Reading mutations in a minibinder for a Bacillaceae DUF4351 domain-containing protein

Target sequence: MNKIRRETKTTFPEGTSILREEGMKKGWEEGLEKGLEKGIELGQAKALSKIALQQLTEKLGVLPKELTEKISKLDVISLELILSNIFNYTSLDDVRKFIS

Starting binder: NKKKLEKEVNKMLKKLEKKLPKILKKIKKKNKKKLKAKIKKSGIPLSDEETERLYSKSSKLLESQGRKEFKKIKAAAMKAAKKSA

This is the structural model for those sequences.
Amino acid sequence: MNKIRRETKTTFPEGTSILREEGMKKGWEEGLEKGLEKGIELGQAKALSKIALQQLTEKLGVLPKELTEKISKLDVISLELILSNIFNYTSLDDVRKFIS
Amino acid sequence: NKKKLEKEVNKMLKKLEKKLPKILKKIKKKNKKKLKAKIKKSGIPLSDEETERLYSKSSKLLESQGRKEFKKIKAAAMKAAKKSA
Repeated sequence: MNKIRRETKTTFPEGTSILREEGMKKGWEEGLEKGLEKGIELGQAKALSKIALQQLTEKLGVLPKELTEKISKLDVISLELILSNIFNYTSLDDVRKFIS
Repeated sequence: NKKKLEKEVNKMLKKLEKKLPKILKKIKKKNKKKLKAKIKKSGIPLSDEETERLYSKSSKLLESQGRKEFKKIKAAAMKAAKKSA
């Protein structure tokens, strides 16, 4: 009884291929939307981290590897705040306080 | 067949492109909320004017990233459609 209900869900008589195609198209569309949204957010963070690393290096000198790795993983908002406040940084400790 | 698959992929990509402004608006709204929360928590002394300016710059960068990412998805989807057919 329960097994037949599950198989009926996947083996509809006539309309089955049309319903399956519409369900697959919706899944594809939702997957593409989520992928686009996530890709935009990651791309923005990556672009900002490159800018932040460049400007911090220009102002404060060569950055320790651990700090560059942390900056590369920061979200967009943290990176924007670093860039907006960079003129006030006088040492690497100022950057570390913000990241921590 | 091959031609039909490419037509369907193009149709999905056109729908996605039309949704791009809504997707960007969703991200902008999320980012504005996070920015306000982070300023309050961190004690960074940004005025409302400076905060809006930062939000505006972030939003312009986000729009550029949206077009770049859509182009990447479009290229990958069309390449996959041609190989599968």

Nothing here was measured in a lab: the structures are computer predictions, and every outcome is judged from them.

What happens when the binder takes Ile23Trp, Ile44His and Leu54Asn together? Ile23, in its first helix, rests on the target's Glu33, Leu36 and Glu37, Ile44 in the loop on Leu81, and Leu54 in the second helix on Glu80 and Ser84. The predicted effect is negative, so the starting design remains the parent, the best so far. Trp23 shifts toward the target's Ile40, His44 trades Leu81 for Phe98, and Asn54 hydrogen-bonds to the Leu83 backbone. The binder's Lys26 also loses its salt bridge to Glu37. The bulky tryptophan may disturb its neighbours, but no mutation is isolated.

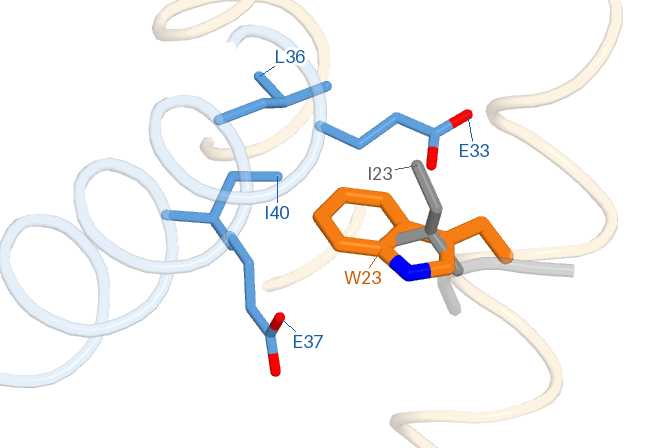
Ile23Trp beside the target's Glu33, Leu36, Glu37 and Ile40, with the old side chain gray, the new one orange and target residues blue. Only one of the repeated predictions is pictured each time, with dashes for its possible hydrogen bonds; only those that persist from model to model count as bonds in the text.

How does the binder respond to Leu16Arg, Lys26Arg and Leu46Ile? Leu16 lies against the target's Leu32, Glu33 and Leu36, Lys26 pairs with Glu37, and Leu46 in the loop grazes Leu81. The design ranks far lower, and the model cannot place it on the target with confidence. There are no new contacts to interpret, though a charge at position 16, facing nonpolar leucines, is a likelier culprit than the two conservative swaps.

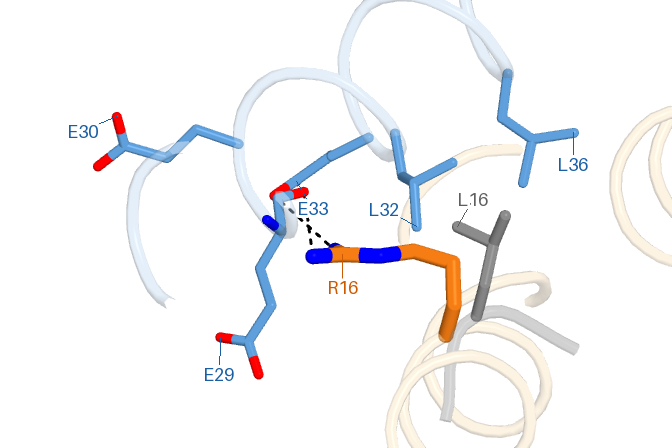
Leu16Arg with the target's Glu29, Glu30, Leu32, Glu33 and Leu36.

What does Lys30Asn do? This first-helix lysine forms salt bridges with the target's Glu37 and Glu41. Computed binding holds level, and the parent stays. Asn30 makes no lasting contact, which suggests that these charge pairs add little, as is common where water competes for them.

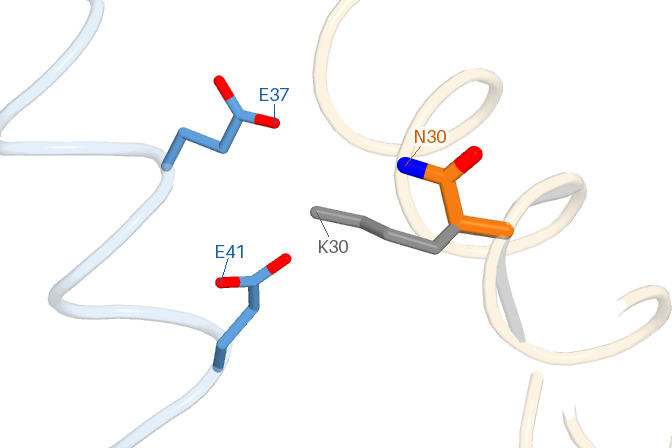
Lys30Asn near the target's Glu37 and Glu41.

How do Lys19Thr, Asn31Asp and Ile44Val fare? The binder's Lys19 pairs with the target's Glu33, Asn31 brushes Gln44, Val76 and Ile77, and Ile44 sits on Leu81. Predicted affinity is about the same, and none is kept. Thr19 still touches Glu33, Asp31 leans on Ile77, and Val44 moves to Asn85. Another salt bridge appears dispensable, although gains and losses could be cancelling.

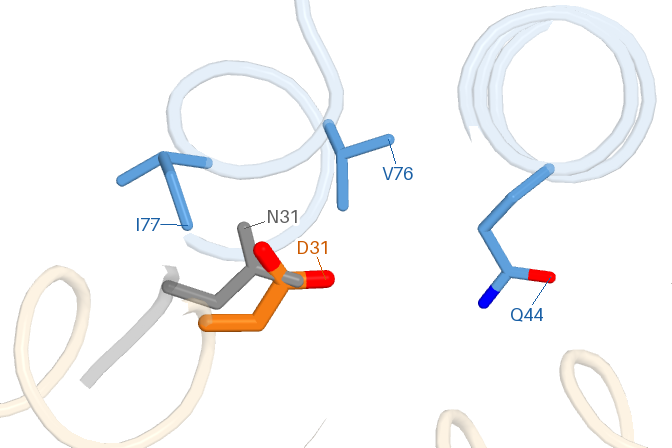
Asn31Asp with the target's Gln44, Val76 and Ile77.

Does Ser42Leu, at the end of the binder's first helix, make a difference? The serine has no regular contact with the target. The design ranks alongside the parent and is set aside. Leu42 only skims the target's Phe98, probably burying too little surface to matter.

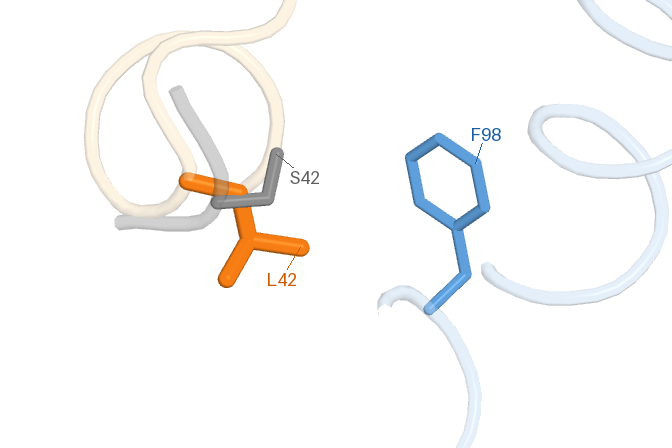
Ser42Leu and the target's Phe98.

And Ile39Val, which shortens a first-helix side chain that has no stable partner on the target? The predicted effect is neutral, so the parent is unchanged. Valine finds no partner either, and the lost carbon seems to have little bearing on the interface.

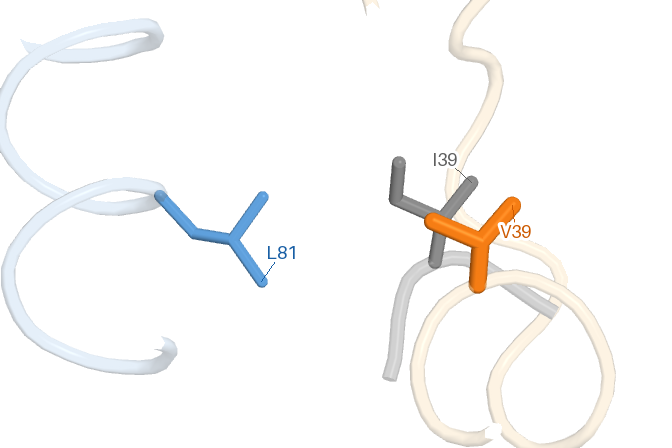
Ile39Val near the target's Leu81.

What follows from Leu16Glu, Leu62Lys and Gln65Met? Leu16 covers the target's Leu32, Glu33 and Leu36, while in the binder's second helix Leu62 contacts Ile40 and Gln44, and Gln65 contacts Gly43 and Gln44. Computed binding goes down, and the round is discarded. The binder shifts on the target: Lys62 leaves Ile40 and pairs with Glu80, Met65 moves to Ala47, and Glu16 loses Leu36 while sitting close to Glu33. Repulsion between those glutamates and the loss of nonpolar packing plausibly outweigh the new salt bridge.

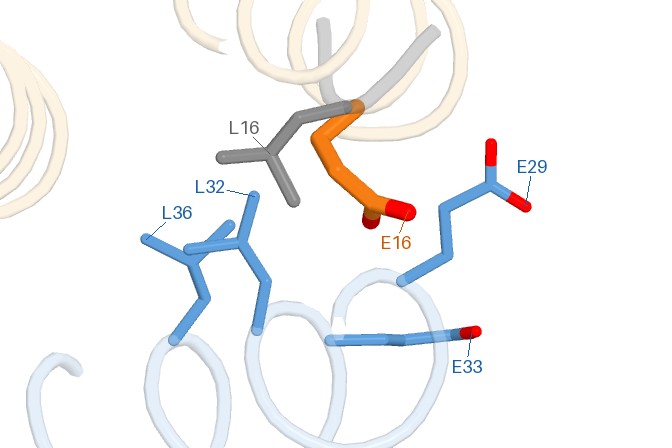
Leu16Glu among the target's Glu29, Leu32, Glu33 and Leu36.

Where do Asn31His, Lys38Ser and Lys57Arg leave the design? Asn31 is in faint contact with the target's Gln44, Val76 and Ile77. Lys38, further along the first helix, lies across Ile77, Ser78 and Leu81 and hydrogen-bonds to Ser78, while Lys57 in the second helix holds nothing steadily. The result is a predicted gain, and this design becomes the parent. His31 settles on the target's Val76, Ser38 just reaches Ile77 and Leu81, and Arg57 has no steady partner here. The histidine ring may fit better than asparagine, but the contacts do not clearly explain the gain, and the credit belongs to the set.

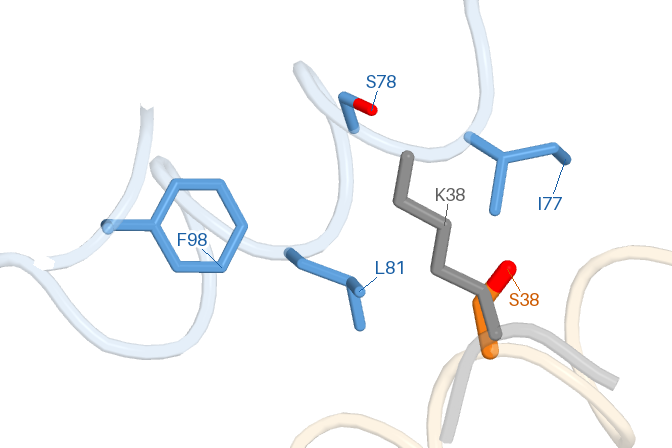
Lys38Ser with the target's Ile77, Ser78, Leu81 and Phe98.

How does this parent take Leu16Gln, Leu24Phe and Glu69Leu? Leu16 meets the target's Leu32, Glu33 and Leu36, Leu24 in the same helix touches Ile40, and Glu69 in the second helix lies along Leu36, Gly39 and Ile40. Predicted affinity is much lower, and all three are dropped. Gln16 retains only Leu32, Phe24 stays on Ile40, and Leu69 loses Ile40. Positive, negative and neutral polar residues at position 16 have now all accompanied losses, suggesting a need for nonpolar packing there, though none was tested alone.

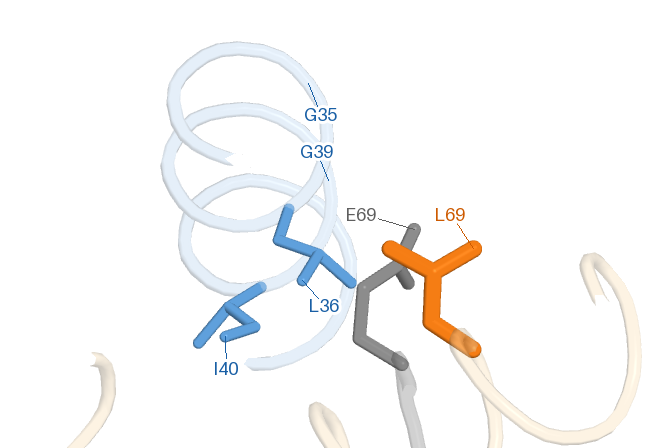
Glu69Leu against the target's Gly35, Leu36, Gly39 and Ile40.

What about Leu62Thr by itself? The binder's leucine rests on the target's Ile40 and Gln44, and a backbone hydrogen bond also links it to Gln44. Computed binding goes up, making this the new parent. Thr62 gives up the packing but hydrogen-bonds to Gln44, and the binder's His31 comes to rest on Glu41. A small hydroxyl-bearing side chain probably suits the glutamine's amide better than leucine or the long lysine tried earlier.

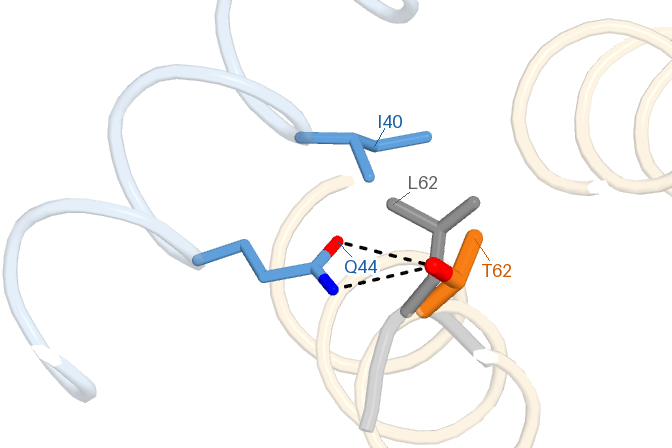
Leu62Thr beside the target's Ile40 and Gln44.

What comes of Glu8Ala, Glu69Met and Ile73Val? Glu8, early in the binder's first helix, pairs with the target's Lys25. Glu69 runs along Leu36, Gly39 and Ile40, and Ile73, a turn further on, touches Leu36. The ranking hardly moves, and the parent stands. Ala8 loses the salt bridge and Val73 nearly loses Leu36, but Met69 keeps all of the glutamate's contacts. Position 69 may depend less on charge than on a long, unbranched shape, which the earlier leucine lacked.

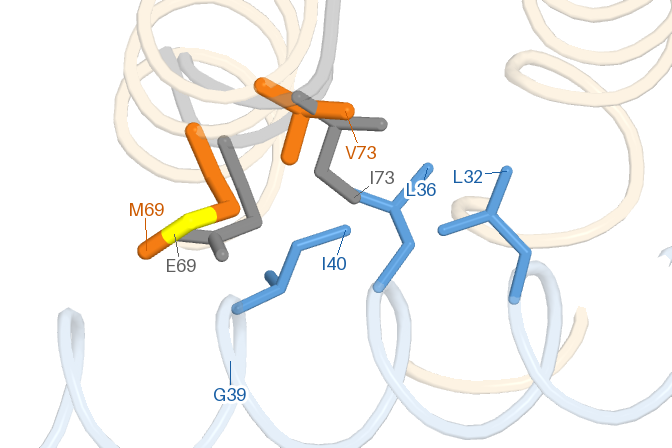
Glu69Met and Ile73Val with the target's Leu32, Leu36, Gly39 and Ile40.

What is the effect of Leu5Val, Ser58Arg and Leu61His? Leu5 has no settled target contact. In the binder's second helix, Ser58 shares a backbone hydrogen bond with the target's Gln44, and Leu61 sits against Gln44 and Leu48. This brings a large predicted loss and is not carried forward. Val5 remains uninvolved, Arg58 loses the hydrogen bond and reaches to Val76 and Glu80, and His61 lets go of Leu48. The binder's Lys26 and Lys30 lose their salt bridges too, so crowding around Gln44 may unsettle the wider interface.

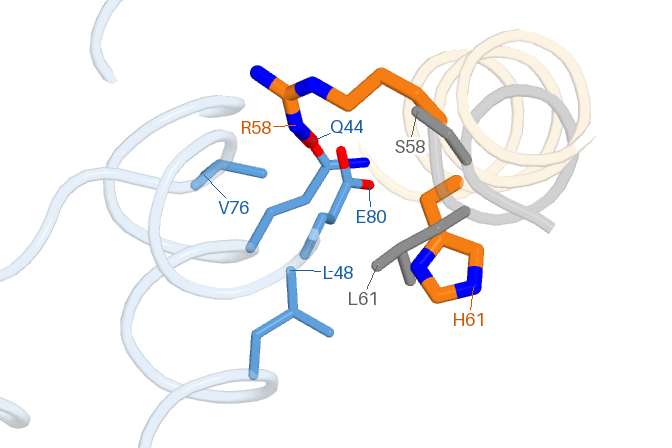
Ser58Arg and Leu61His with the target's Gln44, Leu48, Val76 and Glu80.

How does the binder do with Lys34His, Gly66Ser and Lys83Trp? Lys34 in the first helix lies on the target's Ile77, Gly66 in the second only just meets Leu36 and Ile40, and Lys83 near the binder's end has no consistent contact. The design ranks lower, so the parent is retained. His34 keeps Ile77, Ser66 presses on Ile40, and Trp83 finds no partner. Serine may put a polar group where there is little room, but the contacts leave the cause uncertain.

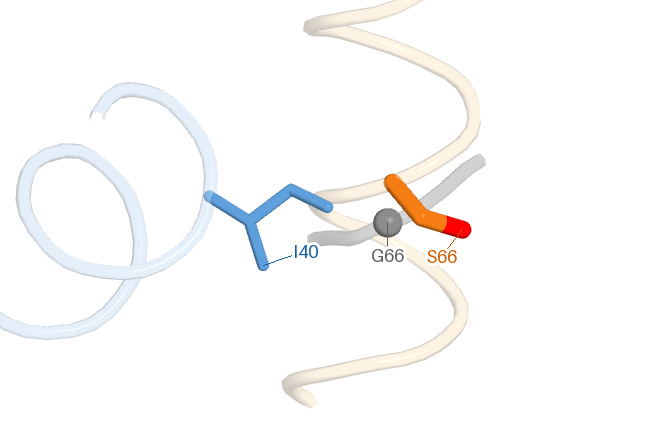
Gly66Ser and the target's Ile40.

Does Lys7Ala matter? This lysine, near the start of the binder's first helix, makes no sustained contact with the target. Predicted affinity is essentially unchanged, and the mutation is left out. Ala7 is equally uninvolved, as fits a position outside the interface.

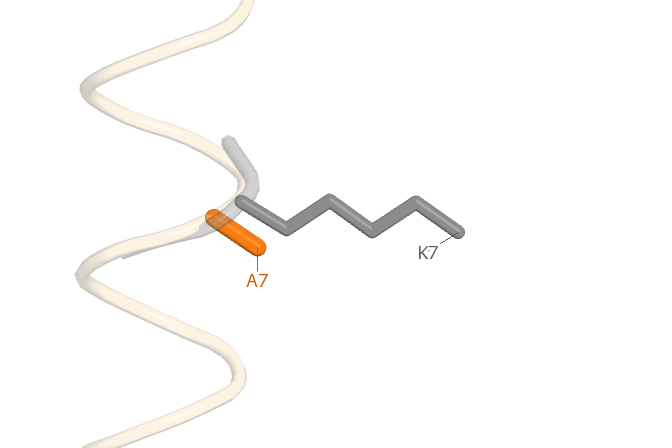
Lys7Ala, with no target residue close enough to draw.

What does Gln65Ile bring, where the binder's glutamine lies over the target's Gly43 and Gln44? Computed binding stays much as it was, and the parent remains. Ile65 keeps those contacts and adds Ile40, while the binder's Glu69 slips off Leu36 and Lys26 packs less against Glu37. The changes may offset each other, and the glutamine's amide appears unnecessary.

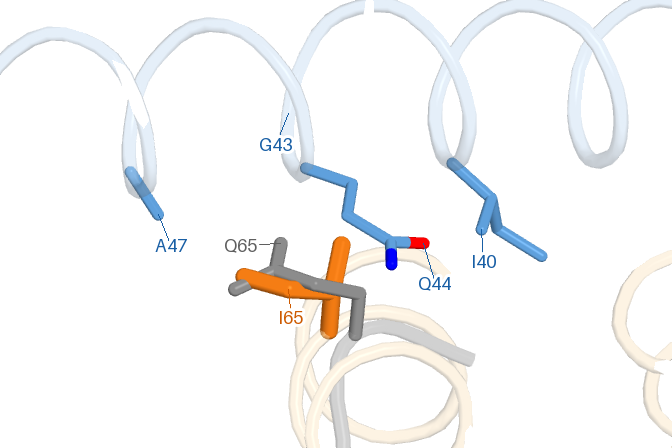
Gln65Ile with the target's Ile40, Gly43, Gln44 and Ala47.

What about Asn1Ser, at the binder's tip, where asparagine has no steady hold on the target? There is no appreciable predicted effect, and it is not adopted. Serine makes no lasting contact either, presumably being too far away.

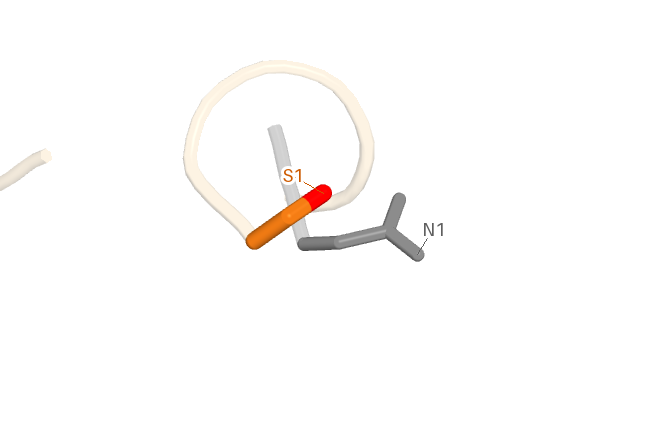
Asn1Ser, with no target residue near enough to show.

The best design overall carries Asn31His, Lys38Ser, Lys57Arg and Leu62Thr. It ranks far higher than the start, and its interface is confidently predicted. In this final model, the binder's His31 hydrogen-bonds to the target's Glu41, and Arg57 forms a salt bridge with Glu80.

Final binder: NKKKLEKEVNKMLKKLEKKLPKILKKIKKKHKKKLKASIKKSGIPLSDEETERLYSRSSKLTESQGRKEFKKIKAAAMKAAKKSA

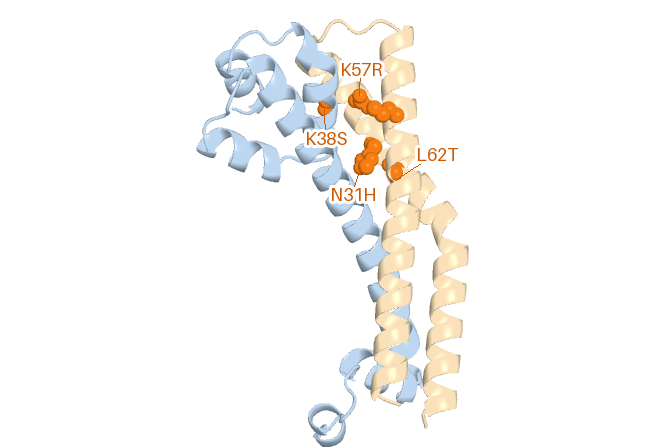
The whole final complex, with the target pale blue, the binder pale orange and the side chains that differ from the start as orange spheres.

The predictions favor a binder that covers the nonpolar stripe formed by the target's Leu32, Leu36 and Ile40. That means a hydrophobic residue such as leucine at binder position 16, and a long side chain such as glutamate or methionine at 69. Around the target's Gln44, they favor threonine at binder position 62, the only gain traced to a single mutation, with a small serine at 58 and leucine at 61 reaching Leu48. Toward the target's Val76, Ile77, Glu80 and Leu81, they favor histidine at 31, serine at 38 and arginine at 57 as a group.

Binder lysines complement the target's Glu29, Glu33, Glu37 and Glu41, but the salt bridges from positions 19 and 30, like that from Glu8, can go at little predicted cost. The predictions argue most consistently against polar or charged residues at 16. They also caution against added bulk at 23, 58 and 66 and histidine at 61, although each was tested only alongside other mutations.